Biochemist: Our target is an NBR1-Ig-like domain-containing protein from Thermomonosporaceae, possibly just one domain of it, and our binder is a nanobody.

The target sequence: MRASNPPAAPPRHRGDAATFIADITLPDCTRVGTGKTVTKVWRLKNSGKVPWEGYSLRRIDVPQRADQCQTISDVPIDDTRPGKMVDIRTDITTPRKPGLCYVRFKMVDASGKVAFPGSRPVNFQIIVQ

The starting nanobody: QVQLVESVGGLVQPGDSLRLSCAASGPSFGLYDMAWFRQVPGKEREFVSHIDRAGDTYYADSVEGRFTISRDSAKRTVYLQMNTLAPEDTAAYYCAAIRSYLAPISDAEEYESWGQGTLVTVSS

This is the structural model for those sequences.
Amino acid sequence: MRASNPPAAPPRHRGDAATFIADITLPDCTRVGTGKTVTKVWRLKNSGKVPWEGYSLRRIDVPQRADQCQTISDVPIDDTRPGKMVDIRTDITTPRKPGLCYVRFKMVDASGKVAFPGSRPVNFQIIVQ
Amino acid sequence: QVQLVESVGGLVQPGDSLRLSCAASGPSFGLYDMAWFRQVPGKEREFVSHIDRAGDTYYADSVEGRFTISRDSAKRTVYLQMNTLAPEDTAAYYCAAIRSYLAPISDAEEYESWGQGTLVTVSS
């Protein structure tokens, strides 16, 4: 039997793992008016063995053009023990021009290094109109 | 849920090239990341390549440099260009789609939609 492909790049810290639970607000394709500020909330679970201390979601769609949705660059994640869930909040300010906002974030540890390089990023996708 | 249909595969000689396509139908193609997997009978599905909604690409070590994944949003189609084919590339090739965040891109169990597969045979 041939061994399965190796997984994507491993977590930066052995035993670290994250599971997406829900878009608490702004599920994909939610329609939002131009020039509005709304709050995005993601729910994640620390499904690994590594406590999350000083972790953030770092926006990777940079620089932030004026026709994109604006956010802070590093969205703090409350300290989260293995097995626990956390809600992560950030404000989104929509541009004045209608269009699609698709913005991606990578989870980074306290030193600013990507925690899960082989995993799909967290994101939001809203329709500005 | 998106529905996926792969192009007809083929029988080729070592060193040949072949291009597979995967047509998507149903709602919201633009919400999915897309991938190719392959499977030899009696073995587990093997990750081949992944392309996200932003166009960033990822490859298994065994195909990097030889295979290229691409997508065309207007045609709602994903492609796999396979160059320098070898007998070891003989397999059923499957197109797959995923939306879940944080899922490892090479983990077949995380993918939500699958094509029916298409056979590529590289003669020895």
């Amino acid at each position: 039997m041939r061994a399965s492909n190796p997984p994507a790049a491993p977590p930066r810290h052995r035993g670290d793992a994250a599971t997406f639970i829900a878009d608490i607000t702004l599920p994909d394709c939610t329609r939002v008016g131009t020039g509005k500020t709304v709050t995005k909330v993601w729910r994640l679970k620390n499904s690994g063995k590594v406590p999350w201390e000083g972790y953030s979601l770092r926006r990777i769609d940079v620089p932030q053009r004026a026709d994109q949705c604006q956010t802070i660059s590093d969205v703090p994640i409350d300290d989260t023990r293995p097995g626990k869930m956390v809600d992560i909040r950030t404000d989104i300010t929509t541009p004045r021009k209608p269009g699609l906002c698709y913005v991606r974030f990578k989870m980074v540890d306290a030193s600013g290094k990507v925690a899960f390089p082989g995993s799909r990023p967290v994101n939001f996708q809203i329709i500005v109109q | 849920q998106v529905q996926l249909v792969e192009s007809v595969g083929g029988l080729v000689q070592p060193g040949d090239s072949l291009r597979l396509s995967c047509a998507a139908s149903g709602p919201s193609f633009g919400l999915y990341d897309m991938a190719w997997f392959r499977q030899v009978p009696g073995k587990e599905r093997e990750f081949v390549s992944h392309i996200d909604r932003a166009g960033d690409t990822y490859y298994a070590d065994s195909v990097e440099g030889r295979f290229t994944i691409s997508r065309d949003s207007a045609k709602r189609t994903v492609y796999l260009q396979m160059n320098t084919l070898a007998p070891e590339d003989t397999a059923a090739y499957y197109c797959a789609a995923i939306r879940s965040y944080l899922a490892p891109i090479s983990d077949a169990e995380e993918y939500e939609s699958w094509g029916q597969g298409t056979l590529v045979t590289v003669s020895s």

What does the site look like?

Structural biologist: The target's strands contribute hydrophobic residues such as Phe20, Leu44 and Val122, alongside the polar Asp23 and Asn123. Its loops supply Asp28, the stretch from Gly118 to Pro121 and a proline-rich segment near the N-terminus. Numbering is sequential along each chain and follows no antibody scheme. All structures, and all judgments of whether a mutation helps or hurts binding, are computed rather than measured.

Biochemist: What does Asp33Asn do in the nanobody's first binding loop, CDR1?

Structural biologist: It scores below the starting design, which remains the parent, the best design so far on which each variant is built. The mutation removes a negative charge with little change in shape. Neither design can be placed reliably on the target, so contacts offer no explanation.

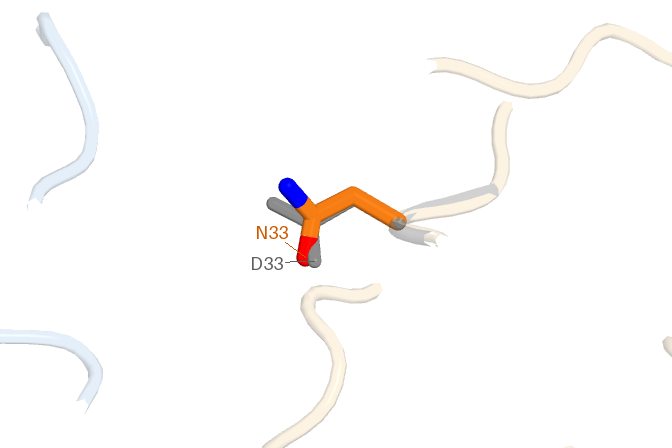
Asp33Asn with the parent laid onto the variant's pose, the old side chain gray and the new one orange; target residues, blue in other close-ups, are too distant to appear. In every panel, a dashed line is a polar contact in that particular model; some don't hold up in repeat predictions, and the text doesn't count them.

Biochemist: And Leu31Phe/Asp33Tyr, in the same loop?

Structural biologist: Predicted binding is weaker. Aromatic rings offer broad surfaces for packing, but the nanobody still has no dependable placement, and I cannot separate the effects of the two mutations.

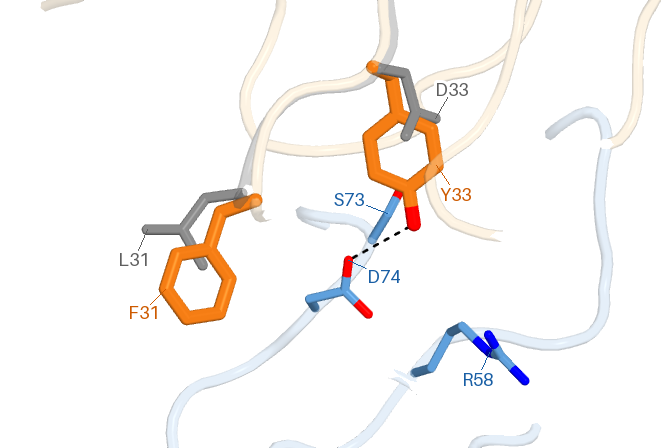
Leu31Phe/Asp33Tyr near target Arg58, Ser73 and Asp74, with the parent laid onto the variant's pose.

Biochemist: How about Asp52Leu/Arg53Trp in CDR2?

Structural biologist: That comes out behind in the prediction. Neighboring charged residues become hydrophobic, which generally pays only if they find a surface to bury against. The pose stays too uncertain to tell whether they do.

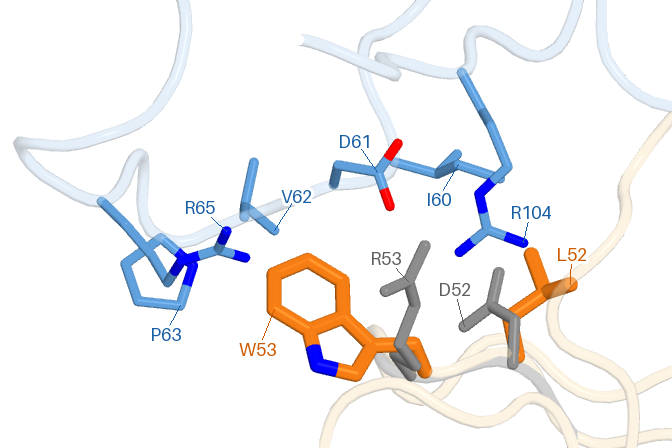
Asp52Leu/Arg53Trp near target Ile60 to Pro63, Arg65 and Arg104, with the parent laid onto the variant's pose.

Biochemist: What if the charge is reversed, with Asp52Lys?

Structural biologist: It gives a predicted loss. A short acid becomes a long, positive side chain, but without a trustworthy pose I cannot tie the result to any target residue.

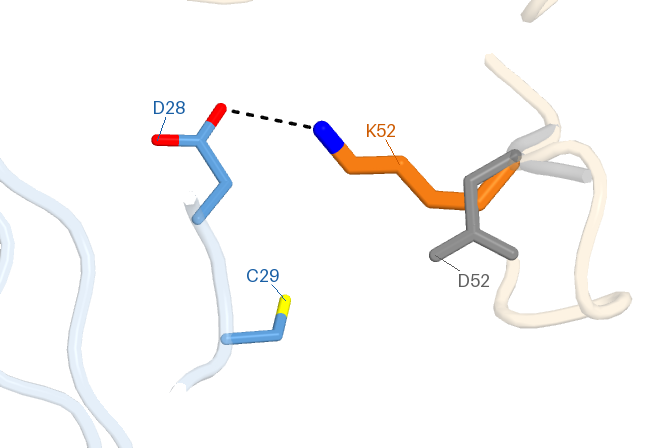
Asp52Lys near target Asp28 and Cys29, with the parent laid onto the variant's pose.

Biochemist: In CDR3, what comes of Ser100Val/Leu102Val?

Structural biologist: It scores below the parent, still the starting design. Valine removes the serine's hydroxyl and has less reach than leucine. The binding orientation remains unresolved, and so does the cause.

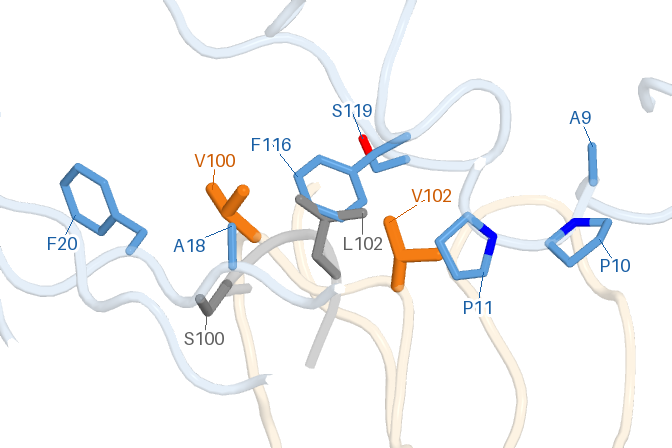
Ser100Val/Leu102Val near target Ala9 to Pro11, Ala18, Phe20, Phe116 and Ser119, with the parent laid onto the variant's pose.

Biochemist: What about Gly30Ser/Arg53Met, spanning CDR1 and CDR2?

Structural biologist: That is a large predicted gain, and the variant becomes the parent. The nanobody now has a well-defined pose, with Met53 resting against target Tyr102 and Ser30 just brushing target Gln125. Methionine's flexible, nonpolar chain suits an aromatic neighbor, while serine may restrict a loop that glycine leaves loose. Either mutation, or both, could be responsible.

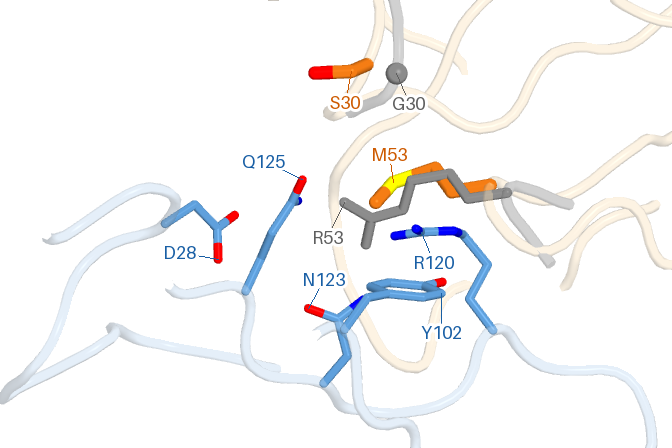
Gly30Ser/Arg53Met with target Asp28, Tyr102, Arg120, Asn123 and Gln125.

Biochemist: How does Asp33Phe fare on that parent?

Structural biologist: Predicted binding is far weaker. In the parent, Asp33 lies against target Arg120 and forms a salt bridge with it. Phenylalanine is bulkier and cannot pair charges, and the variant has no reliable pose. That suggests the acid helps anchor the nanobody.

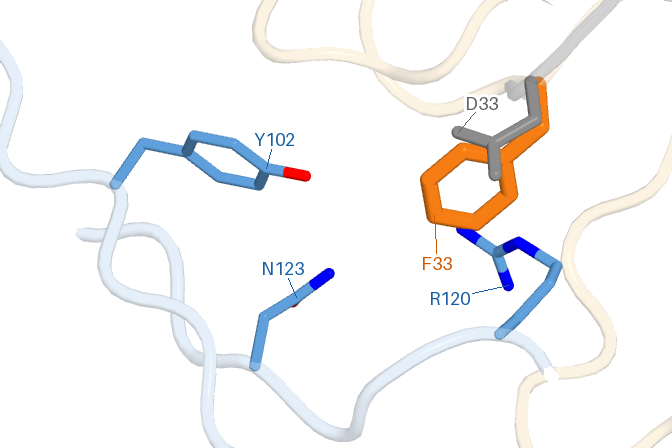
Asp33Phe laid onto the parent's pose, with target Tyr102, Arg120 and Asn123.

Biochemist: And Asp33Tyr/Arg99Tyr?

Structural biologist: It falls far behind in the prediction. Tyrosine cannot keep Asp33's salt bridge, and Arg99 in CDR3, whose backbone hydrogen-bonds to the same target Arg120, is replaced too. The pose becomes uncertain. This fits a need for the acid, though the CDR3 mutation may contribute.

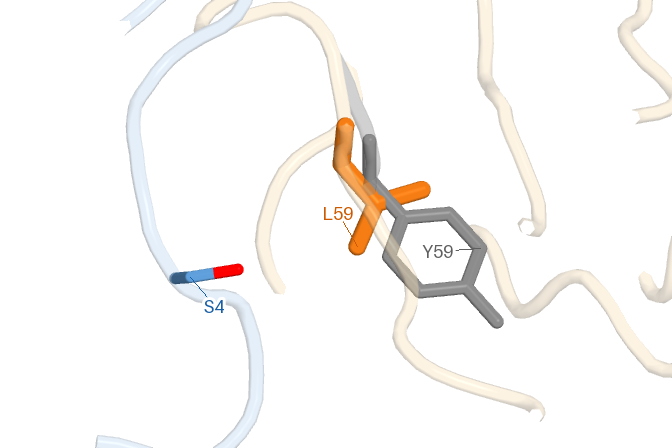
Tyr59Leu, a separate CDR2 mutation, with target Ser4.

Biochemist: What does Tyr59Leu do in CDR2?

Structural biologist: It scores about level with the parent and is not kept. Tyr59 only grazes target Ser4, Asn5 and Pro7, and leucine grazes just Pro7. Binder Ala54 also loses its packing against target Arg104. These contacts appear to count for little.

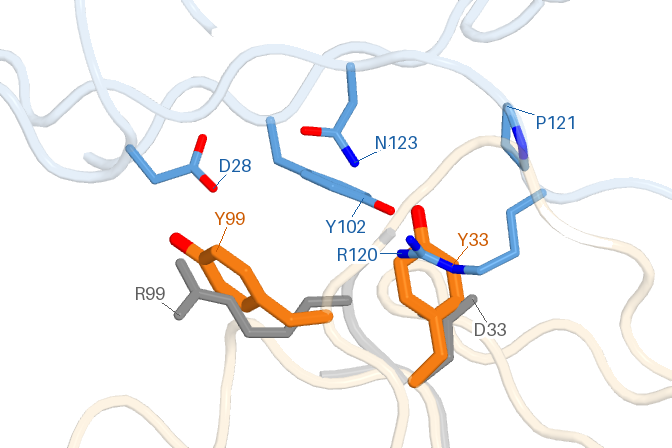
Asp33Tyr/Arg99Tyr laid onto the parent's pose, with target Asp28, Tyr102, Arg120, Pro121 and Asn123.

Biochemist: What happens with Met53Arg/Tyr58Asp, both in CDR2?

Structural biologist: There is a predicted loss. Arg53 keeps the packing against target Tyr102 and adds a salt bridge to target Asp28 and a hydrogen bond to target Asn123. Tyr58 only skims target Ser4, and Asp58 has no lasting contact. The contacts do not explain the result. Stripping water from arginine may be costly, or Asp58 may be responsible.

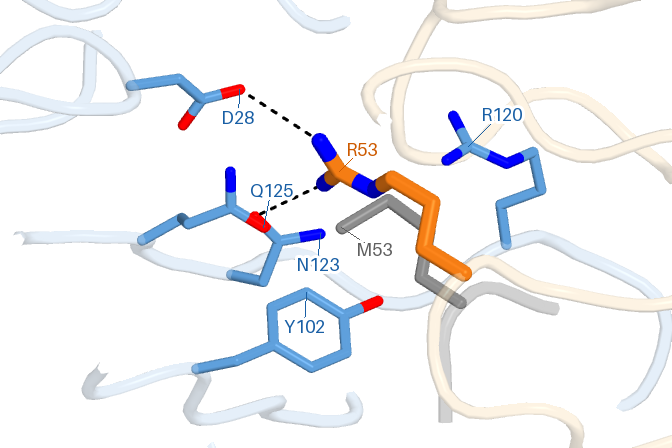
Met53Arg with target Asp28, Tyr102, Arg120, Asn123 and Gln125.

Biochemist: How about Tyr101Lys/Pro104Arg in CDR3?

Structural biologist: Predicted binding is stronger, and both mutations carry forward. Tyr101 lies against target Phe20, Val122 and Asn123, hydrogen-bonding to Asp28 and Asn123. Lysine gives up Val122 but retains the other packing and a bond to the Asn123 backbone. It also forms salt bridges with target Asp23 and Asp28, which may outweigh the like charge of target Lys40 nearby.

Binder Pro104 has only glancing contact with target Gly118 and Ser119, whereas arginine hydrogen-bonds to the backbone of target Ala8 and Ala9. Binder Ser106 also gains packing against Ala8. Both mutations look useful, but this variant cannot apportion the gain.

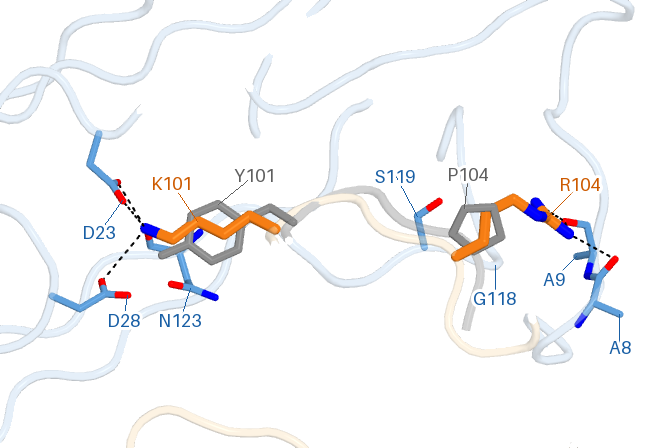
Tyr101Lys/Pro104Arg with target Ala8, Ala9, Asp23, Asp28, Gly118, Ser119 and Asn123.

Biochemist: What does Ser28Gly do in CDR1?

Structural biologist: The prediction is essentially unchanged, and the parent keeps its serine. Neither residue makes sustained contact with the target, which probably explains the indifference.

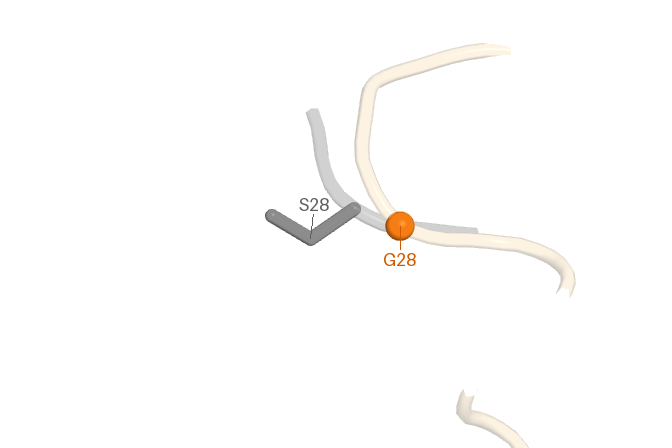
Ser28Gly, with no target residue near enough to draw.

Biochemist: And Arg104Asn in the binder's CDR3?

Structural biologist: It scores below the parent. The hydrogen bonds to the backbone of target Ala8 and Ala9 disappear, leaving faint contact with target Pro7, Gly118 and Ser119. Asparagine can donate hydrogen bonds, but is probably too short to make these.

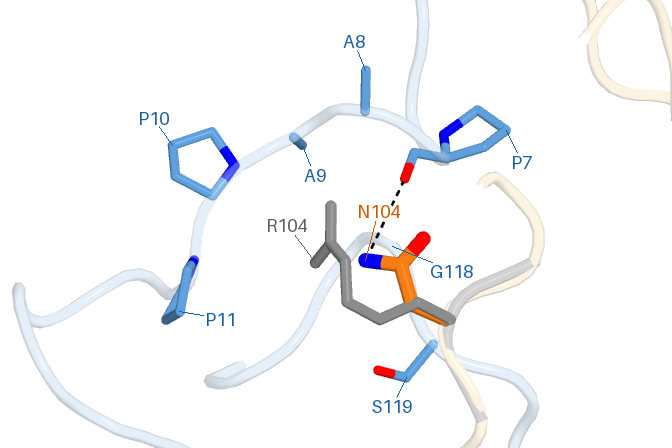
Arg104Asn with target Pro7 to Pro11, Gly118 and Ser119.

Biochemist: What about Ser106Ala, further along that loop?

Structural biologist: It comes out ahead in the prediction and becomes the parent. Serine hydrogen-bonds to the backbone of target Pro7 and sits against Ala8, while alanine loses the bond and nestles against both. A methyl group may suit this nonpolar patch better than a hydroxyl, whose hydrogen bond may merely replace one with water.

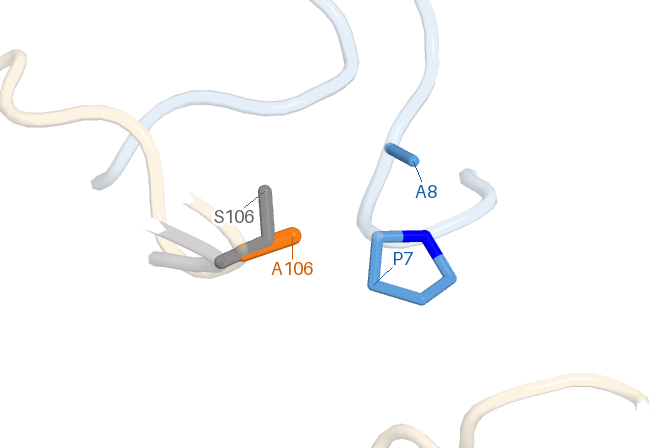
Ser106Ala with target Pro7 and Ala8.

Biochemist: How does Tyr58Asp/Ala103Val fare, across CDR2 and CDR3?

Structural biologist: Predicted binding is weaker. Either residue at binder position 58 rests against target Pro7. Val103 keeps alanine's backbone hydrogen bond with target Arg120 and adds packing there, but binder Leu102 loses contact with target Ala18. The branched valine may nudge the loop. However, Tyr58Asp has now appeared in two losing variants and could also be the cause.

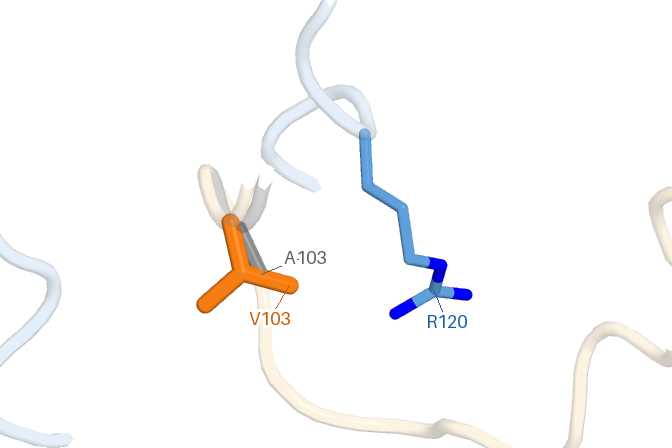
Ala103Val with target Arg120.

Biochemist: What is the effect of Arg104Ala in the binder?

Structural biologist: A predicted loss. Alanine's side chain cannot hydrogen-bond to the backbone of target Ala8 and Ala9, and the residue only brushes target Gly118 and Ser119. Together with the asparagine result, this suggests the position rewards a long hydrogen-bond donor, perhaps helped by positive charge.

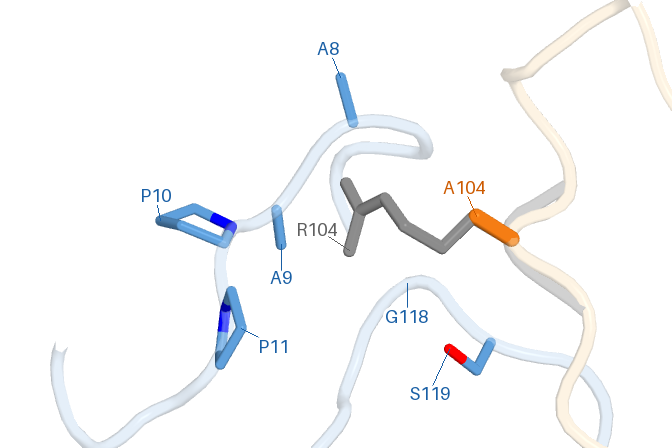
Arg104Ala with target Ala8 to Pro11, Gly118 and Ser119.

Biochemist: And Ile98Val/Leu102Arg, both in CDR3?

Structural biologist: It scores far below the parent. Ile98 leans on target Arg120, while Leu102 fits among target Ala18, Phe20, Leu44 and Val122, its backbone bonding to Ser119 and Arg120. The variant cannot be placed with confidence. Putting a charge into that hydrophobic pocket is a likely cause, although shortening Ile98 may matter too.

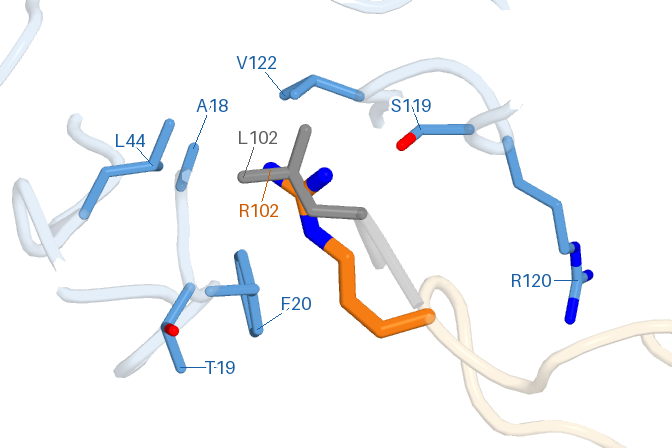
Leu102Arg with target Ala18, Thr19, Phe20, Leu44, Ser119, Arg120 and Val122.

Biochemist: What does Leu31Ala do in CDR1?

Structural biologist: Predicted binding holds about steady, and the parent stays. Leucine lies against target Asp28 and Cys29, whereas alanine just reaches target Gln125. The leucine's packing therefore seems dispensable.

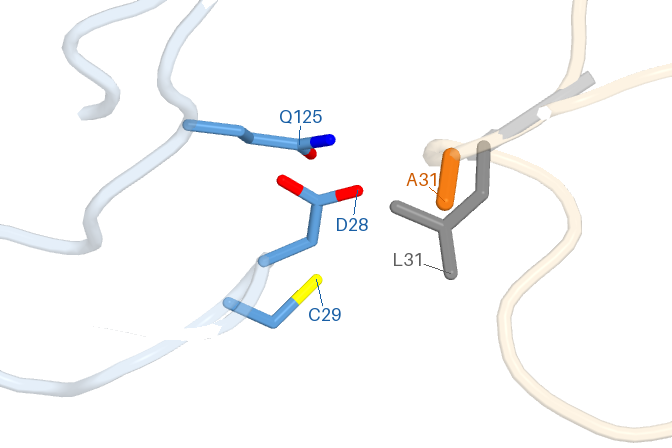
Leu31Ala with target Asp28, Cys29 and Gln125.

Biochemist: Which design is best overall?

Structural biologist: The one carrying Gly30Ser/Arg53Met/Tyr101Lys/Pro104Arg/Ser106Ala. It scores far above the start, and its interface is predicted with confidence.

Its sequence: QVQLVESVGGLVQPGDSLRLSCAASGPSFSLYDMAWFRQVPGKEREFVSHIDMAGDTYYADSVEGRFTISRDSAKRTVYLQMNTLAPEDTAAYYCAAIRSKLARIADAEEYESWGQGTLVTVSS

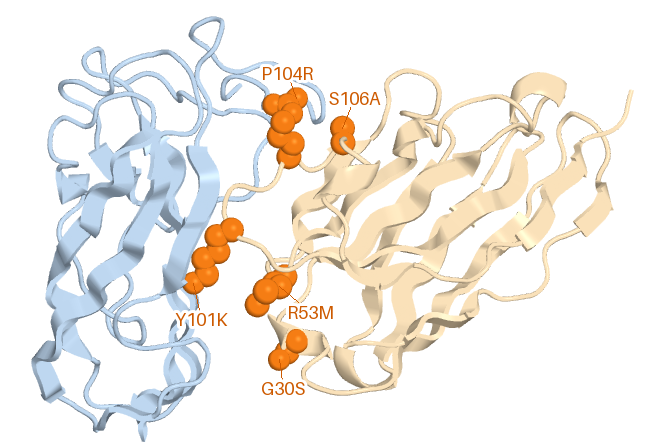
The whole final complex, with the target pale blue, the binder pale orange and side chains that differ from the start as orange spheres.

Biochemist: So what does this target want from a binder?

Structural biologist: The predictions favor an interface carried mainly by CDR3 and organized around target Arg120. Binder Asp33 pairs with its charge, Ile98 and Ile105 lie against it, and the backbone at binder positions 99, 100, 102 and 103 hydrogen-bonds to it. Binder Leu102 supplies a hydrophobic side chain for the pocket around target Phe20, and Lys101 a positive one for target Asp23 and Asp28. Against the target's N-terminal segment, the predictions prefer a long donor, arginine, at binder position 104 and a small, nonpolar alanine at 106.

In CDR2, Met53 offers a nonpolar surface to target Tyr102, while Asp52 and Asp56 form salt bridges with the target's own Arg104. The benefits of Ser30, Met53 and Lys101 are never isolated, and binder positions 28, 31 and 59 tolerate the smaller residues tried.

The predictions argue against replacing the binder's acid at 33 or shortening its arginine at 104. Less directly, from paired mutations, they also disfavor a charge at 102 and aspartate at 58.